Mutating a minibinder against Gar1

The starting design is an 85-residue minibinder that lays a sheet of strands against the H/ACA RNA-protein complex protein Gar1 from unclassified Theionarchaea.

Target sequence: MREIGEVVSQFNRFLICRSDRKANNYLGETVYSADGKVVGKVVDVFGPVKAPYLKILKKNGEDVKALYLKQKPRGTHHHPNKRYIKVA

Starting binder sequence: GYRITVIIDGRKEAIVNMKPSDSRAVVYVRLKNGIELTVYVAIDRDGDRLDVAVIAEKPDGTRVSSEKDVPASQKEIEVEVNLNQ

This is the structural model for those sequences.
């Protein structure tokens, strides 16, 4: 799993997480806690271009400090040389 | 439309207006003291609630936030952030 951001705020059924430059790629993804439990889903991306915030719709009410993705390359049945990006 | 007033340590520092036709607005403000504000406003998917988040990043990189979740019928919203947390 790869850490995609630190939780900075929570209200109602949402979390706000400070993410990284690839934050727009996370939209729609399921996010996990450090122990691999499902936390919720990325429903919005906003904020500074270099480090946007994520809005997470929670499925579980547990407080977490950081959010993770399970790493899956695009086209999960293809294993190219890892020195370059596979575009799918 | 919606009018969101951001109050930092008792002072009005930003006003965000969101048109009735919009479902979200995001505004950046850099204050003179080096505080960087991100103001996020969105109507939820059901259209009945307004979500407001204000995130203040201090020059030392620490962040303070304040949030409100109010009925979408509430057109005037004040969000206060206290930086000395």

The binder's Val26, Thr38, Tyr40 and Ile55 cover an aromatic patch formed by the target's Phe46 and Tyr53. Around it, binder Arg24, Asp51 and Glu57 form salt bridges with target Asp44, Lys55 and Arg18, respectively. All structures and mutation effects here are inferred from computer predictions, not measured. Each trial is compared with the working design, the best so far.

Q: Trial 1 combines I43L and D51E. Binder Ile43 has no steady contact, while Asp51 touches target Phe11 and pairs with Lys55. What do these conservative swaps do?

A: The variant scores about level with the working design, which stays as it is. Leu43 is also out of contact, and the longer Glu51 keeps the salt bridge while reaching target Phe14. Hydrogen bonds from binder Arg24 to the target's Val45 backbone and from Ser65 to target Ser9 disappear, perhaps offsetting that gain.

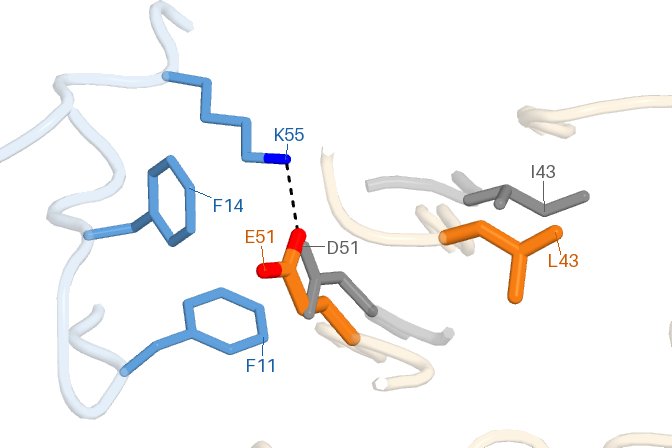
D51E and I43L near target Phe11, Phe14 and Lys55, with old side chains gray, new ones orange and target residues blue. The close-ups each come from a single predicted structure, whose polar contacts are dashed; some don't hold up in repeat predictions, and the text doesn't count them.

Q: Trial 2 makes V26L and Y40D. Both original residues rest on target Phe46, and Tyr40 also hydrogen-bonds to target Asp44 and Lys55. How does the pair fare?

A: It is far less likely to bind, by the model, and no reliable placement emerges. Asp40 removes an aromatic ring and could put negative charge beside target Asp44, though Leu26 may share the blame.

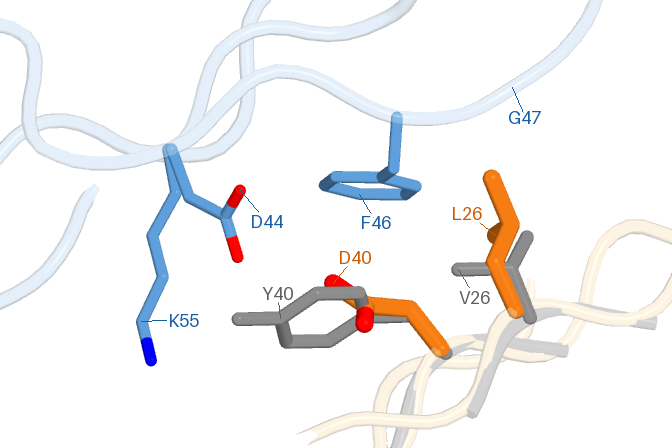
Y40D and V26L overlaid on the earlier pose, with target Asp44, Phe46, Gly47 and Lys55.

Q: Trial 3 is R24V. Binder Arg24 pairs with target Asp44 and hydrogen-bonds to the backbone of Val45. What happens with a strand-friendly valine there?

A: The mutation is expected to reduce affinity sharply. The binder's position becomes uncertain, probably because valine supplies neither the charge nor the side-chain hydrogen bond.

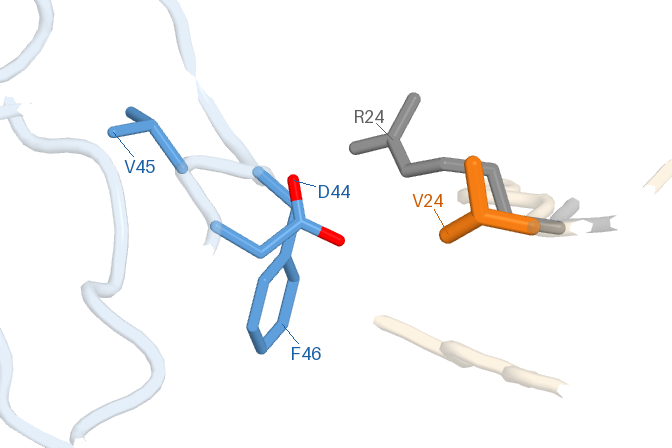
R24V overlaid on the earlier pose, with target Asp44, Val45 and Phe46.

Q: In trial 4, T38W replaces a threonine lying against target Phe46 and Tyr53. Does a large ring suit these aromatic neighbors?

A: The variant scores below the working design and lacks a dependable pose. Tryptophan may be too bulky for the space threonine fills.

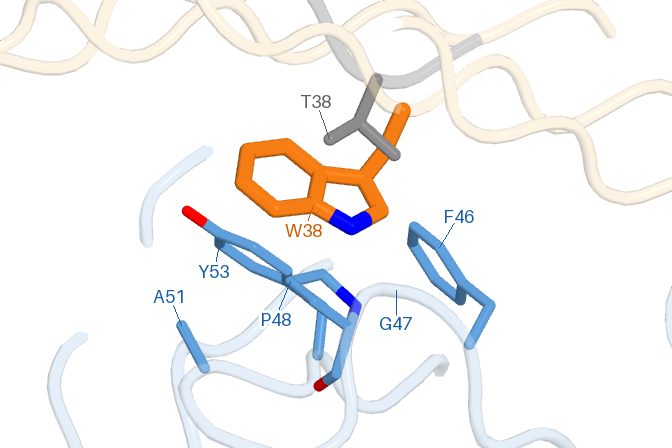
T38W with target Phe46, Gly47, Pro48, Ala51 and Tyr53.

Q: Trial 5 brings R24A and E57R, changing the binder's partners for target Asp44 and Arg18. What follows?

A: Predicted binding becomes much less likely, with no settled arrangement of the chains. Alanine cannot form a salt bridge, and Arg57 would face another positive charge. Either could account for the drop.

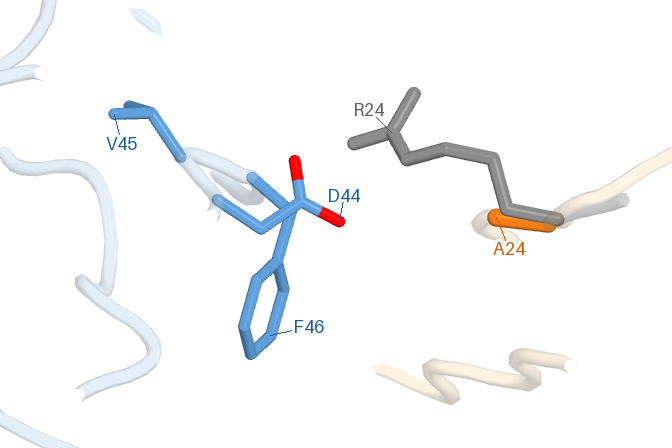
R24A overlaid on the earlier pose, with target Asp44, Val45 and Phe46.

Q: Trial 6 joins I55M to E57Q. Binder Ile55 touches target Phe46 and Tyr53, and Glu57 pairs with Arg18. Are similarly sized replacements interchangeable?

A: Together they score far below the working design, and the model cannot place the binder with confidence. Glutamine gives up the charge and methionine trades a branched shape for a flexible one, but their effects cannot be separated.

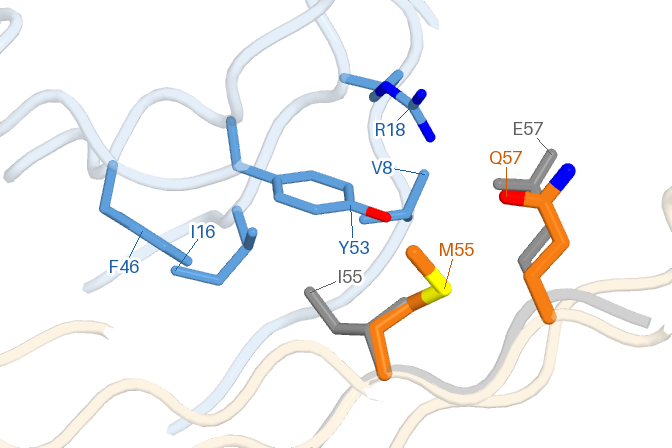
I55M and E57Q overlaid on the earlier pose, with target Val8, Ile16, Arg18, Phe46 and Tyr53.

Q: Trial 7 makes T38N and I55L, both in residues that meet target Phe46 and Tyr53. How does the patch respond?

A: This pair is expected to reduce affinity, and the docking is unresolved. Threonine and isoleucine both branch close to the backbone, which suits strands. Losing that shape, or bringing a polar amide to the rings, may spoil the fit.

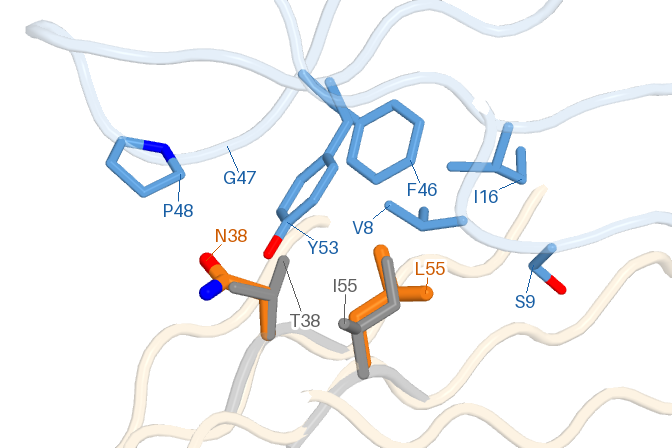
I55L and T38N overlaid on the earlier pose, with target Val8, Ser9, Ile16, Phe46, Gly47, Pro48 and Tyr53.

Q: Trial 8, R24M, returns to the arginine that holds target Asp44 and the Val45 backbone. Can a long, neutral side chain stand in?

A: By the model, the variant is much less likely to bind, and its pose is uncertain. Since valine and methionine both fall short, arginine's charged, hydrogen-bonding tip probably matters more than its length.

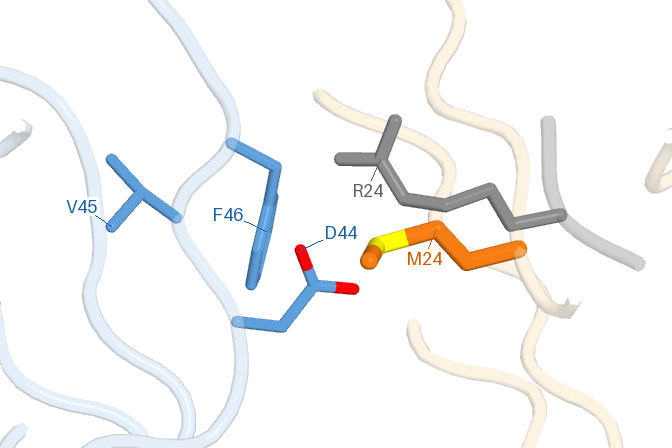
R24M overlaid on the earlier pose, with target Asp44, Val45 and Phe46.

Q: Trial 9 pairs R24A, at the partner of target Asp44, with Y28N. Binder Tyr28 lies against target Gly47 and Pro48 and hydrogen-bonds to the Gly47 backbone. What is the result?

A: The variant falls far below the working design, without a trustworthy pose. Losing Arg24 could explain this alone, so little is learned about Tyr28.

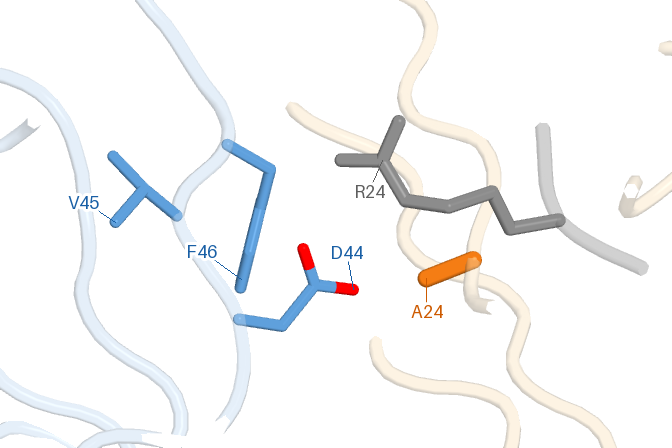
R24A overlaid on the earlier pose, with target Asp44, Val45 and Phe46.

Q: Trial 10 is R63P. Binder Arg63 lies against target Arg18, bringing like charges together. What does proline do in this strand?

A: It is expected to enhance affinity, and R63P enters the working design. Pro63 touches target Val8. Binder Glu57 gains a hydrogen bond to target Tyr53 and the Gly61 backbone gains one to Arg18, while Ser65 loses its bond to the Val8 backbone. Relief of charge repulsion plausibly outweighs proline's usual cost in a strand.

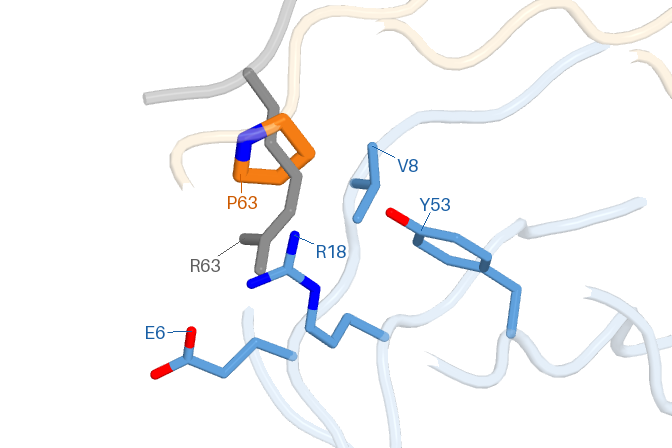
R63P with target Glu6, Val8, Arg18 and Tyr53.

Q: Trial 11 adds D51E alone to the new working design, where Asp51 touches target Phe11 and pairs with Lys55. What does the extra length do now?

A: It scores far below the working design. The binder shifts, and Glu51 leaves target Lys55, meeting Phe11, Asn12 and Phe14 and hydrogen-bonding to the backbone of Asn12 and Arg13. Binder Val26 loses target Phe46, and Tyr28 loses Gly47. The new contacts apparently do not repay these losses. Trial 1 had a different background, which may explain its milder outcome.

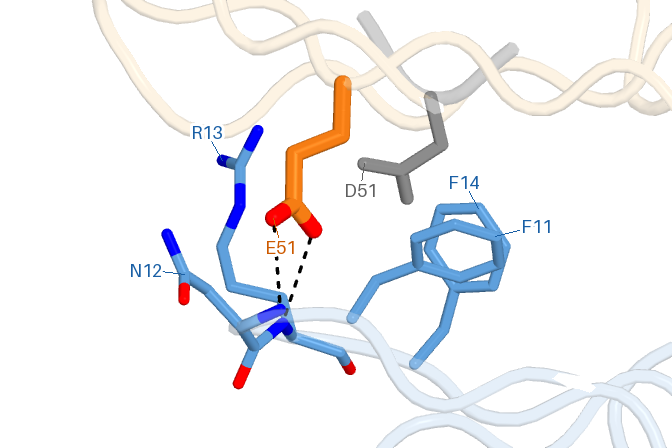
D51E with the old binder overlaid on the new pose, beside target Phe11, Asn12, Arg13 and Phe14.

Q: Trial 12 couples D51E, at the partner of target Lys55, with S66A, at a residue with no steady contact. Does the combination behave differently?

A: Again the model finds binding far less likely than for the working design. Ala66 stays out of contact, Glu51 turns to the target's Asn12 and Arg13 loop, and the same shift costs Val26 and Tyr28 their contacts. Glu51 seems to drive both results.

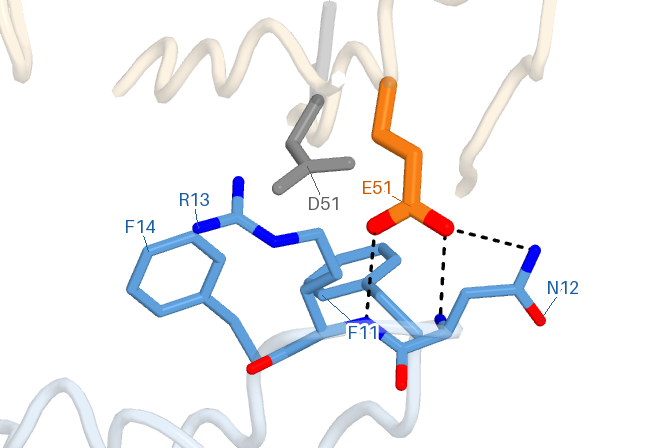
D51E with the old binder overlaid on the new pose, beside target Phe11, Asn12, Arg13 and Phe14.

Q: Trial 13 is E36A. Binder Glu36 has no steady contact with the target. Does it matter?

A: The mutation is expected to reduce affinity. Ala36 makes no contact either, yet binder Tyr28 loses its hold on target Gly47. The effect looks indirect, and the contacts do not reveal its cause.

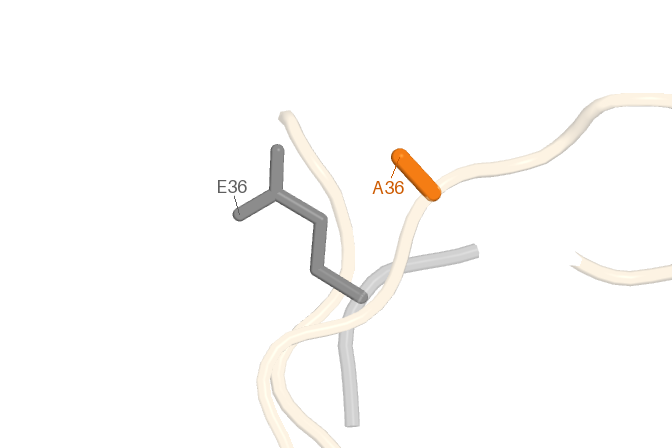
E36A with the old binder overlaid on the new pose and no target residue near enough to draw.

Q: Trial 14, Y40F, removes a hydroxyl. Binder Tyr40 rests on target Phe46 and hydrogen-bonds to target Asp44 and Lys55. Is the ring enough?

A: The variant scores well below the working design, a large drop, and finds no convincing pose. The hydroxyl's hydrogen bonds appear essential to this arrangement.

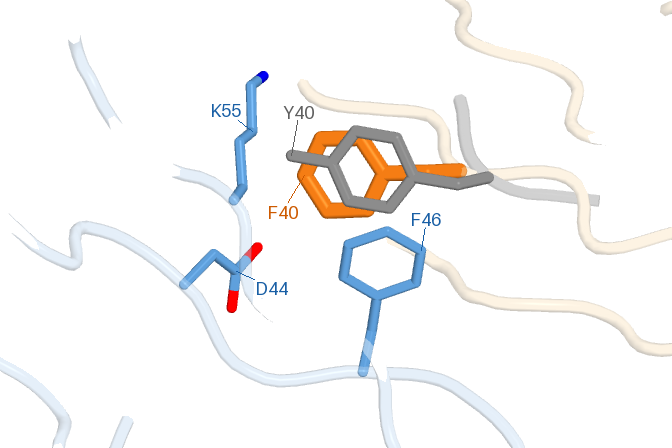
Y40F with target Asp44, Phe46 and Lys55.

Q: Trial 15 combines D44Q and D51E. The binder's own Asp44 has no steady contact, while Asp51 meets target Phe11 and Lys55. How does this pairing fare?

A: It is far more likely to bind, by the model, and both mutations join the working design. The binder shifts, again giving up the Val26 and Tyr28 contacts, and Glu51 bonds to the backbone of target Asn12 and Arg13. Now Gln44 lies against target Arg13, Phe14, Lys55 and Leu57 and hydrogen-bonds to Lys55. Binder Ser23 adds bonds to target Asp44 and Lys55.

Comparison with trial 11 shows that D44Q makes the difference when Glu51 is present, probably by anchoring the shifted pose and engaging the lysine that Glu51 abandons. D44Q alone is untested.

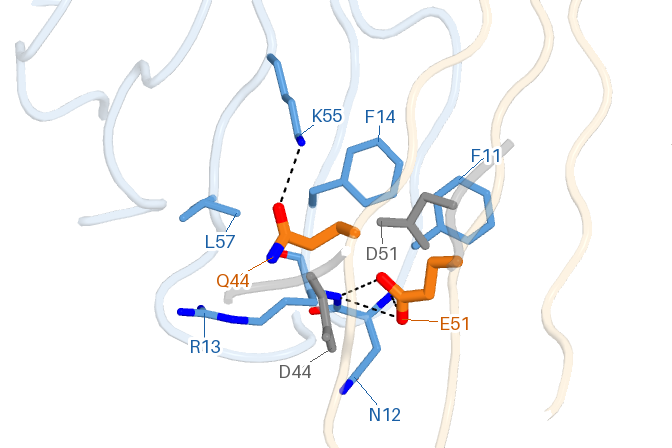
D51E and D44Q with the old binder overlaid on the new pose, beside target Phe11, Asn12, Arg13, Phe14, Lys55 and Leu57.

Q: Trial 16 is I55W. Binder Ile55 now sits against target Val8, Ile16 and Tyr53. What does more hydrophobic bulk do?

A: A large reduction in affinity is expected, so Ile55 stays. Trp55 meets target Phe11, Ile16 and Phe46, and the binder moves. Glu51 gains a salt bridge with target Arg13 but loses Phe11, and binder Asp46 loses its bond to Asn12. The large ring probably forces the surfaces out of register.

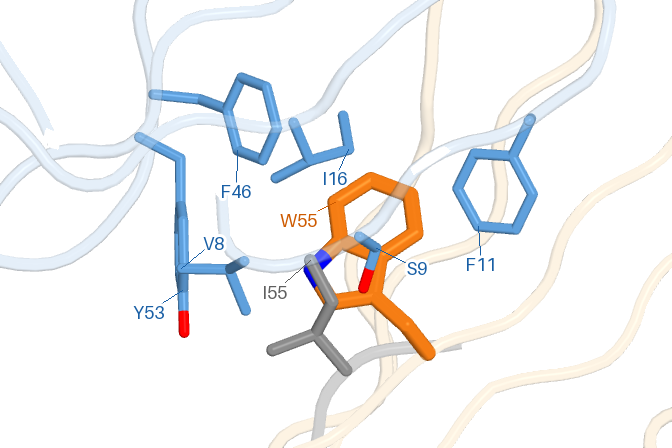
I55W with target Val8, Ser9, Phe11, Ile16, Phe46 and Tyr53.

The best design overall comes from trial 15 and carries D44Q, D51E and R63P. It scores far above the start, with a confidently predicted interface.

Final binder sequence: GYRITVIIDGRKEAIVNMKPSDSRAVVYVRLKNGIELTVYVAIQRDGDRLEVAVIAEKPDGTPVSSEKDVPASQKEIEVEVNLNQ

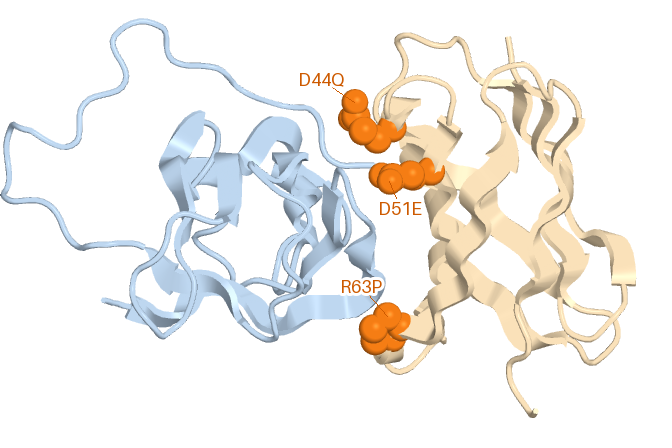
The final complex, with the target pale blue, the binder pale orange and the mutated side chains as orange spheres.

The predictions favor a binder that covers the target's hydrophobic strands closely and answers the charges around them. Binder position 24 calls for arginine, facing target Asp44 and the Val45 backbone. Position 40 favors tyrosine, whose hydroxyl appears vital in the earlier pose and whose ring finally covers target Phe46, Gly47 and Tyr53. Position 55 suits a compact isoleucine against target Val8, Ile16 and Tyr53. Near target Arg18, the favored arrangement is an acidic Glu57 with an uncharged Pro63. Gln44 and Glu51 are favored together, engaging target Lys55 and the stretch from Phe11 to Phe14.

The predictions argue against neutral replacements for Arg24, tryptophan at 38 or 55, positive charge beside target Arg18, and Glu51 without Gln44 once Pro63 is present. Even a residue outside the interface, such as binder Glu36, deserves caution.